The target was a bacterial polymerase beta nucleotidyltransferase domain-containing protein.

Target sequence: MTFGLNTAQTQILQSIFKKHLKTGVVIVYGSRVKDTYTKYSDIDLTLKETHLSLHQVEDLIDNIIESDFPYLCDIQLFENINNPSLLEHIDRMGEVFYRGDHNE

Starting minibinder sequence: SMLEDYYQMLGAILREVGHDLSLAELQAIENEADVDRVVAEVVRQRPLTPDERAKLRRKLLNKVKMINVQKRKDAAAAAQ

Computed backbone of the complex, before any changes:
């Protein structure tokens, strides 16, 4: 299991990202990359270079909530993160979960 | 159950900001208006920065949405 997700859970989430992302990447950070998560921990995700508006991010989150994916995804635009400690953590430990169709 | 777990998570979000609700009070949080009322109550008891308030609101609203979806799934399963 990668990031505490089985294959079916991973496929649900990646299928949704495929519908919403034309470019950029989805990066996992937080407890799921520190190996400190519990059975019901949120999944911390950041979207880098996706060019999504905040409204489009909310639509993405709503689609995840309506799916069979069992965890809450806490999604932020990378370009909106100003916390230096969080940026350092993402840089050091963040892992790419999904790449958009037009990889640059 | 998944619903019981989700209410525990909802309670945990609020306990992190010092707002301890009973299960019955958590179950009364059903929609965006209820979330906004709870956030206002939290802010009245302790100051939050605008960013902290927005994050709290976002987490509560999304968890309530997940609870509502799970209620629909459970109802559909019981009807079969």
């Amino acid at each position: 299991m990668t990031f505490g997700l089985n294959t079916a859970q991973t496929q649900i989430l990646q299928s949704i990202f495929k519908k919403h992302l034309k470019t950029g990447v989805v990066i996992v950070y937080g407890s799921r990359v520190k190996d400190t998560y519990t059975k019901y921990s949120d999944i911390d995700l950041t979207l880098k270079e996706t060019h999504l508006s905040l409204h489009q991010v909310e639509d993405l989150i709503d689609n995840i909530i309506e799916s069979d994916f069992p965890y809450l995804c806490d999604i932020q635009l990378f370009e909106n993160i100003n916390n230096p400690s969080l940026l350092e953590h993402i840089d050091r430990m963040g892992e790419v979960f999904y790449r958009g169709d037009h990889n640059e | 159950s998944m619903l019981e777990d989700y209410y525990q998570m909802l309670g945990a979000i609020l306990r992190e900001v010092g707002h301890d609700l009973s299960l019955a009070e958590l179950q009364a949080i059903e929609n965006e208006a209820d979330v906004d009322r709870v956030v206002a109550e939290v802010v009245r008891q302790r100051p939050l920065t605008p960013d902290e308030r927005a994050k709290l609101r976002r987490k509560l609203l999304n968890k309530v949405k997940m609870i509502n979806v799970q209620k629909r799934k459970d109802a559909a399963a019981a009807a079969q």

All structures and mutation effects described here came from computation, and none was measured in an experiment.

The first variant combined D5->V and Y6->L in the binder's first helix, and its predicted affinity was lower than that of the starting design. Valine still lay against target Y40 but lacked the aspartate's hydrogen bond to it. Leucine lost the tyrosine's hydrogen bond to the backbone of target P70 and found no lasting partner. Either mutation could have been responsible.

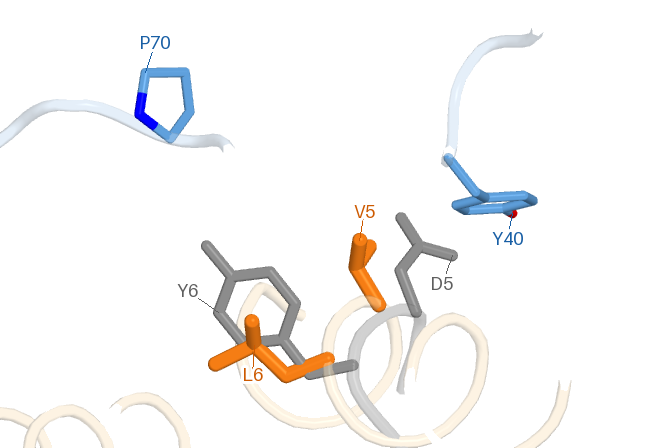
D5->V and Y6->L near target Y40 and P70, with old side chains in gray, new ones in orange and target residues in blue. Here and below, any dashes link polar atoms that lie close in one sampled model; the discussion ignores those that don't recur across predictions.

M66->V, in the binder's fourth helix, gave a far lower predicted affinity. The methionine had rested on a hydrophobic patch formed by target I65, Y71 and L72. With valine, the complex could not be modelled reliably, so it is only an inference that the shorter side chain failed to cover this patch.

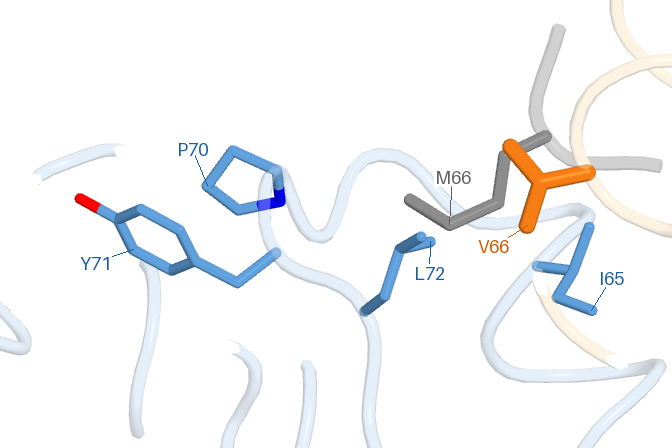
M66->V with target I65, P70, Y71 and L72.

With K59->R, also in the fourth helix, predicted affinity was higher. The lysine had only grazed target D42 and L72, whereas arginine formed a salt bridge with D42 and packed against L72, probably helped by its longer reach. In the first helix, binder M2 and Y6 also settled against target P70, and binder M9 against target Y71. This variant became the working design.

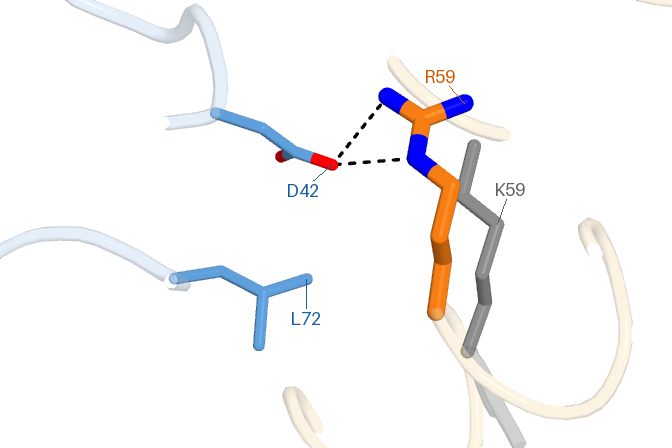
K59->R with target D42 and L72.

D5->V, made alone on the new working design, lowered predicted affinity. Valine lay more closely against target Y40 than the aspartate had, but binder M2 and Y6 lost their packing on target P70. The local hydrophobic gain may have come at the expense of how the first helix sat.

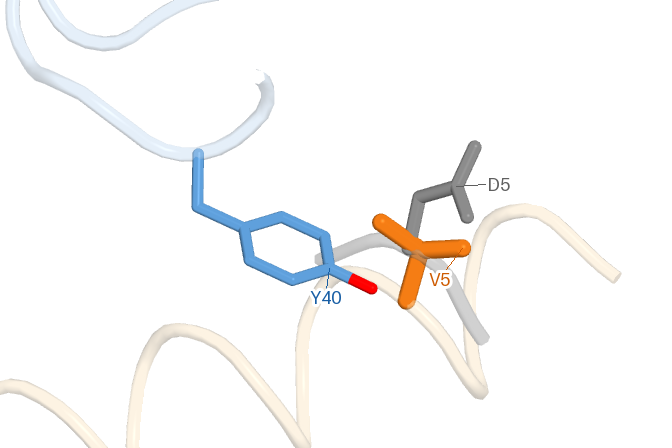
D5->V beside target Y40.

The next variant carried R72->M, toward the end of the fourth helix, and came out lower in predicted affinity. Arginine had formed a salt bridge with target E66, while methionine made no persistent contact. An uncharged side chain apparently had little to offer this acidic part of the site.

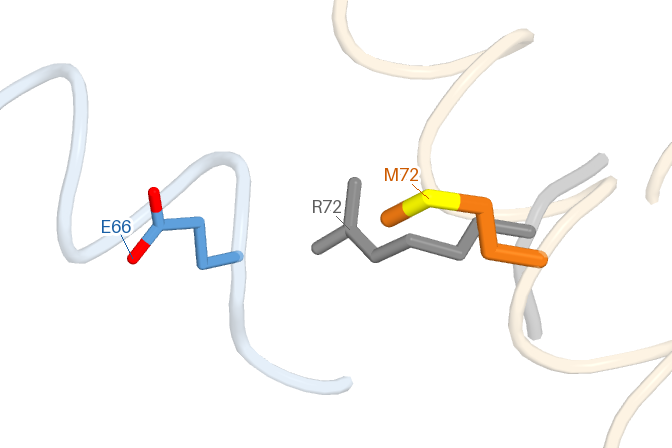
R72->M beside target E66.

Pairing M66->S with K73->H in the fourth helix led to lower predicted affinity. Serine merely brushed target I65, where methionine had covered I65, Y71 and L72. Histidine gave up the lysine's salt bridge with target D68 and hydrogen bond to the S67 backbone, making only faint contact with E66 and D68. Other contacts shifted too, including loss of the salt bridge between binder K65 and target D62, and the cost could not be assigned to either mutation alone.

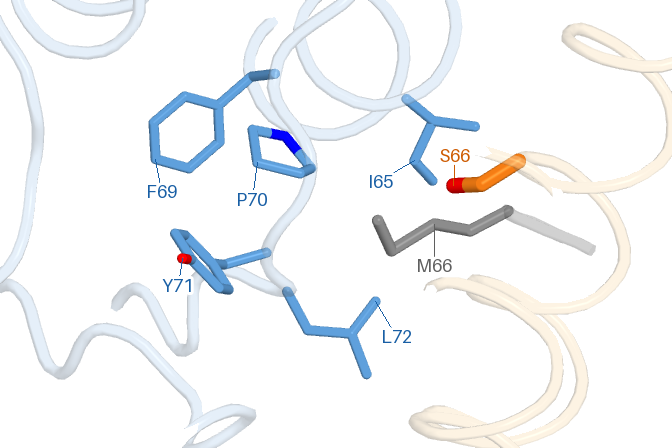
M66->S with target I65, F69, P70, Y71 and L72.

When Y6->L was made by itself, predicted affinity was lower. In the working design the tyrosine lay against target P70, and leucine kept no stable hold on the target. Aromatic rings often stack well on proline, which may be why another hydrophobic side chain was not enough.

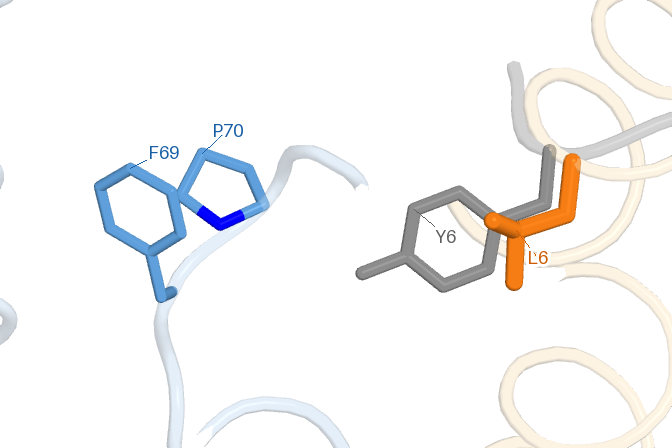
Y6->L near target F69 and P70.

K65->Q, in the fourth helix, left predicted affinity about the same. Glutamine lost the salt bridge with target D62 and most of the contact with I65. Elsewhere, binder K55 paired with target D74, and binder A12 and K63 met target Y40 and L72 respectively, while binder M2 eased off target P70 and binder N62 off target L72. Gains and losses may have cancelled, and the mutation was not kept.

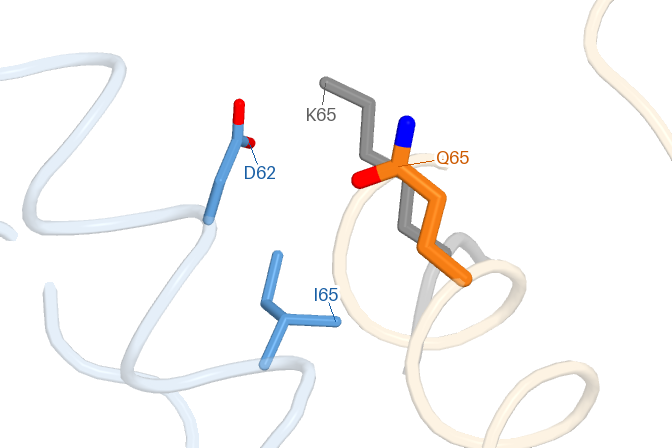
K65->Q with target D62 and I65.

At the same position, K65->R gave higher predicted affinity and entered the working design. Like lysine, arginine formed a salt bridge with target D62 and lay against I65. The changes elsewhere matched those seen with glutamine, which suggests that arginine's advantage lay in gaining the same new contacts while keeping the local ones.

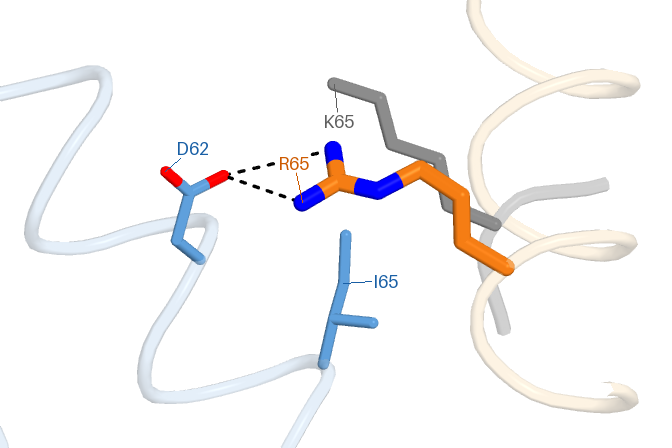
K65->R with target D62 and I65.

M2->Q and M66->I, made together, lowered predicted affinity. At the start of the first helix, glutamine lost the methionine's marginal contact with target D68 and P70. Isoleucine reached only target I65, whereas binder M66 had by then spanned I65, P70, Y71 and L72. That larger loss was the likelier cause, though this variant did not separate the two.

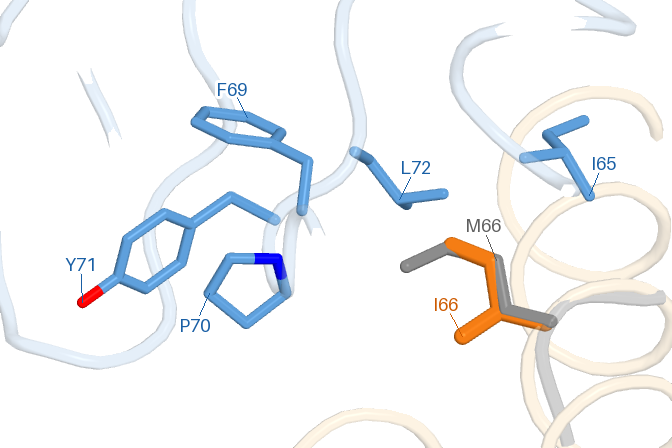
M66->I with target I65, F69, P70, Y71 and L72.

For the reversion R59->K, predicted affinity was far lower than in the working design. The local contacts did not explain this, since lysine retained both the salt bridge with target D42 and the packing against L72. Binder A12 did come away from target Y40, and binder K63 from target L72, so arginine may have helped to position the wider interface.

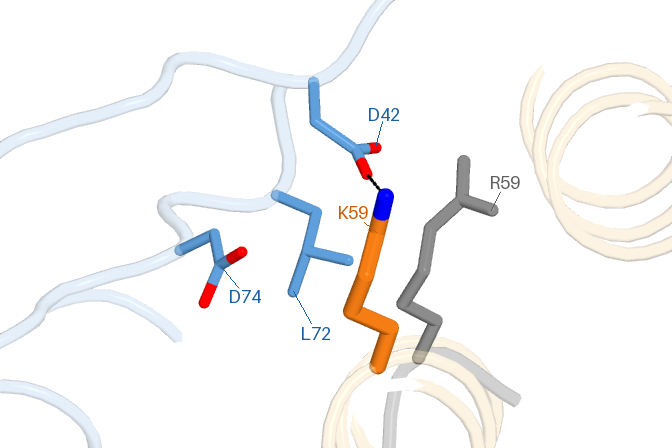
R59->K with target D42, L72 and D74.

M66->L resulted in much lower predicted affinity. Leucine only skimmed target I65, P70 and L72 and missed Y71. Despite some new contacts, including a salt bridge from binder K63 to target D42, binder Y6, M9 and A12 lost their packing on target P70, Y71 and Y40 respectively. Leucine resembles methionine in size and hydrophobicity, so its branched shape was the probable difficulty.

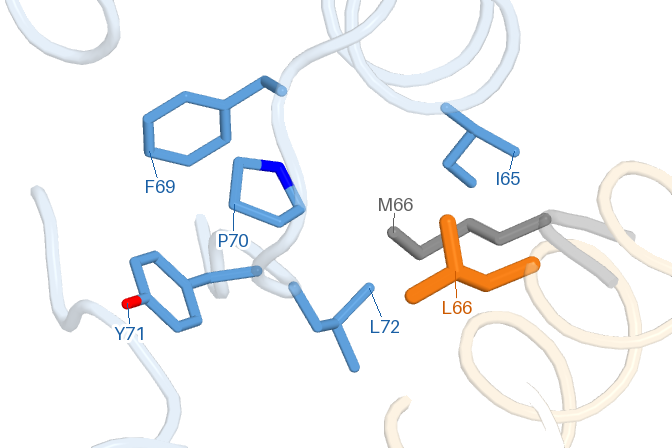
M66->L with target I65, F69, P70, Y71 and L72.

A variant with Y6->F in the first helix and K63->M in the fourth had higher predicted affinity, and both mutations were carried forward. Phenylalanine kept an aromatic ring against target P70, and binder M2 returned to that proline. Methionine at binder position 63 lost the lysine's hydrogen bond to the P70 backbone and touched target L72 only lightly, while binder A12 and M66 drew back from target Y40 and P70 respectively. These contacts did not readily explain the gain, and neither mutation could be credited alone.

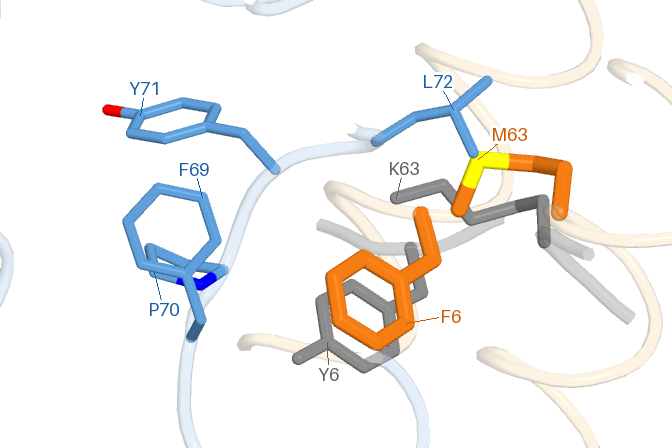
Y6->F and K63->M with target F69, P70, Y71 and L72.

Q8->E, in the first helix, made no appreciable difference to predicted affinity and was not adopted. Glutamate lay against target Y40 as the similarly shaped glutamine had, and its charge found no partner.

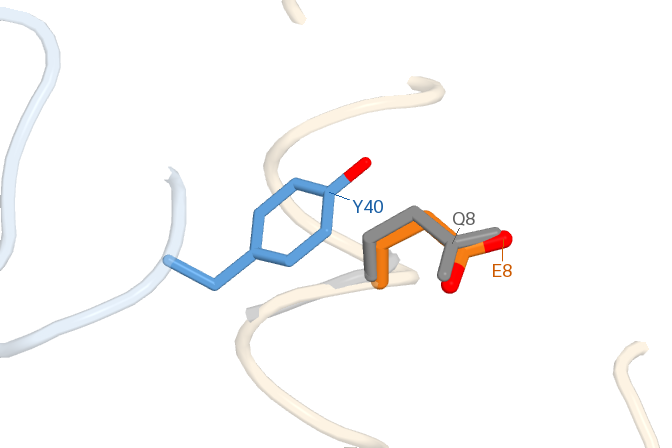
Q8->E beside target Y40.

With Q8->F, predicted affinity stayed level with the working design. The ring also rested on target Y40 and added no new contact. This position seemed to accept quite different side chains, and glutamine remained.

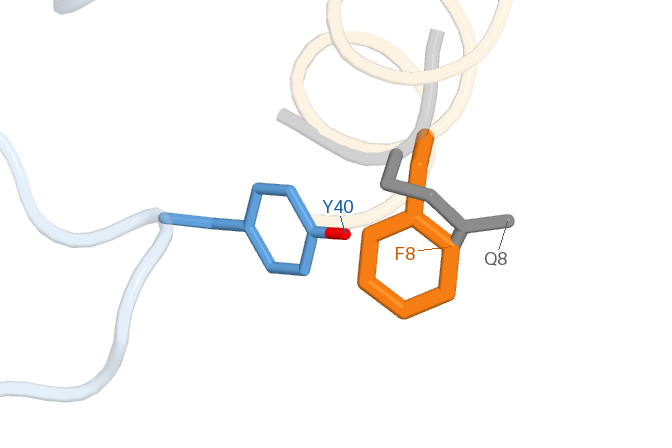
Q8->F beside target Y40.

M66->V was then made in the current working design, where it lowered predicted affinity. Valine held on to target I65 but not Y71 or L72, and binder R59 also lost its packing against L72. This supported the idea that a short, branched side chain could not span the patch.

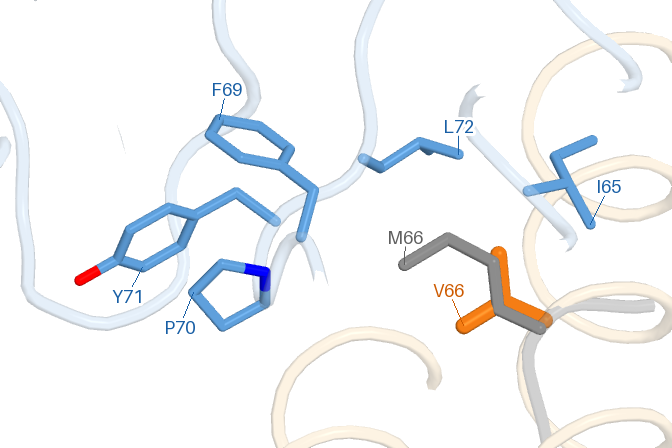
M66->V with target I65, F69, P70, Y71 and L72.

After M9->Q in the first helix, predicted affinity was essentially unchanged. Glutamine preserved the packing against target Y40 and Y71 and added hydrogen bonds to the backbone of P70 and L72. Those bonds may only have repaid the cost of taking a polar amide out of water. Methionine was retained.

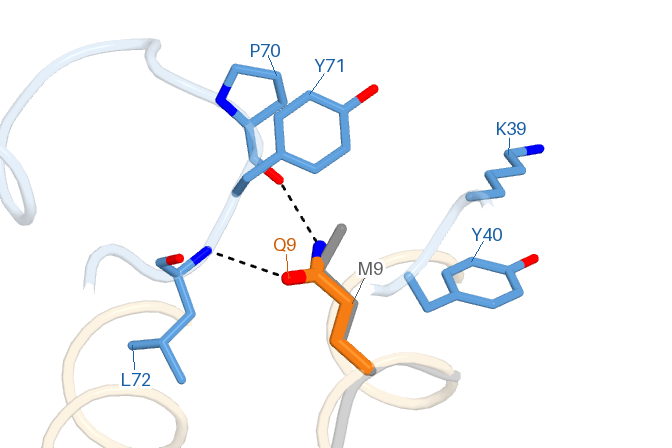
M9->Q with target K39, Y40, P70, Y71 and L72.

The R65->Y variant roughly matched the working design in predicted affinity. Tyrosine gave up the salt bridge with target D62 but lay across D62, I65 and E66 and formed a hydrogen bond to E66. Broader contact with this target helix appeared to compensate for the lost charge pair, and arginine stayed.

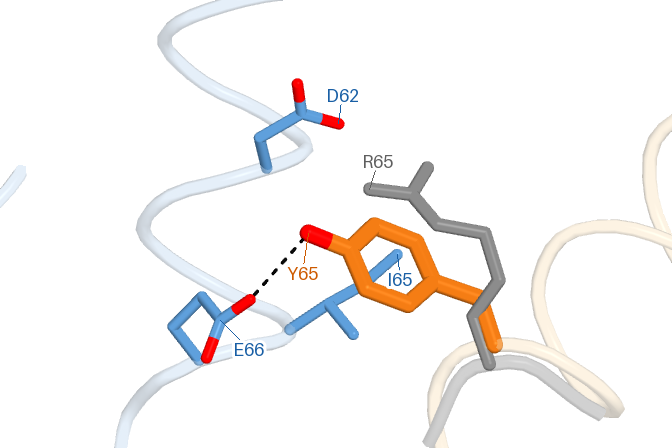
R65->Y with target D62, I65 and E66.

M9->L produced a lower predicted affinity. Leucine still met target Y40 but no longer reached Y71. Methionine and glutamine had each touched both tyrosines, so length and flexibility seemed to matter more here than hydrophobicity.

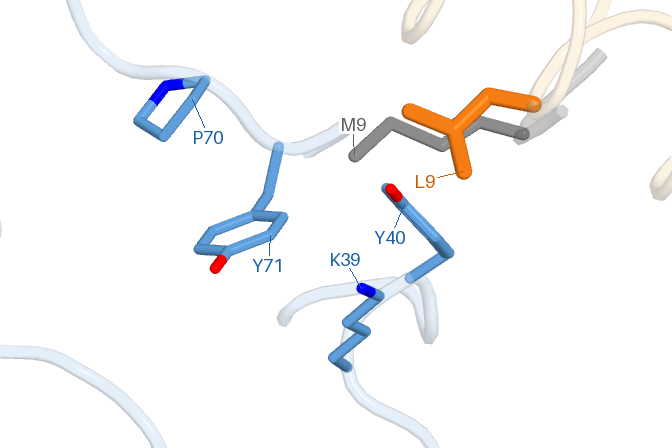
M9->L with target K39, Y40, P70 and Y71.

The best design overall carried K59->R, K65->R, Y6->F and K63->M. Its interface was modelled with confidence, and its predicted affinity was far higher than that of the starting design.

Final sequence: SMLEDFYQMLGAILREVGHDLSLAELQAIENEADVDRVVAEVVRQRPLTPDERAKLRRRLLNMVRMINVQKRKDAAAAAQ

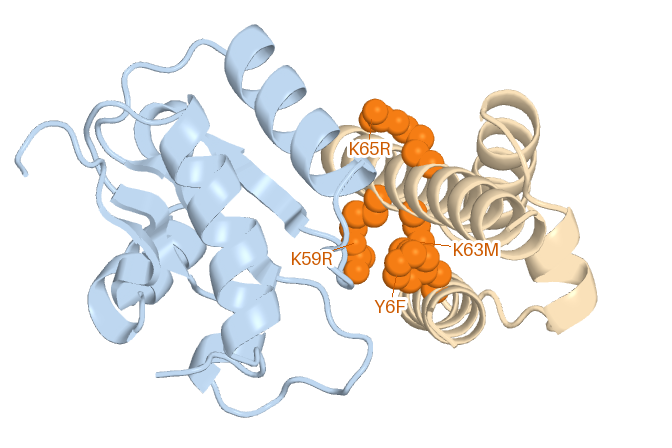
The final complex, with the target in pale blue, the binder in pale orange and side chains that differ from the start as orange spheres.

The predictions favored a binder that covered the target's hydrophobic patch with long, unbranched side chains. Binder M66 was central, spanning target I65, Y71 and L72, and every variant with valine, leucine, isoleucine or serine there had lower predicted affinity. In the binder's first helix, position 6 favored an aromatic ring against target P70, and position 9 a methionine or glutamine able to reach both target Y40 and Y71.

Around this core, the predictions favored positive charges facing the target's acidic residues, above all binder R59 at target D42, along with binder R72 at target E66. Binder position 65 did best with arginine paired to target D62, or with tyrosine spread over the same helix. Binder K55 and K73 paired with target D74 and D68, though neither was tested alone, and binder position 8 was tolerant. The changes to avoid in the binder were short or branched side chains at 66, leucine at 6 or 9, valine in place of D5, lysine at 59 and methionine in place of R72.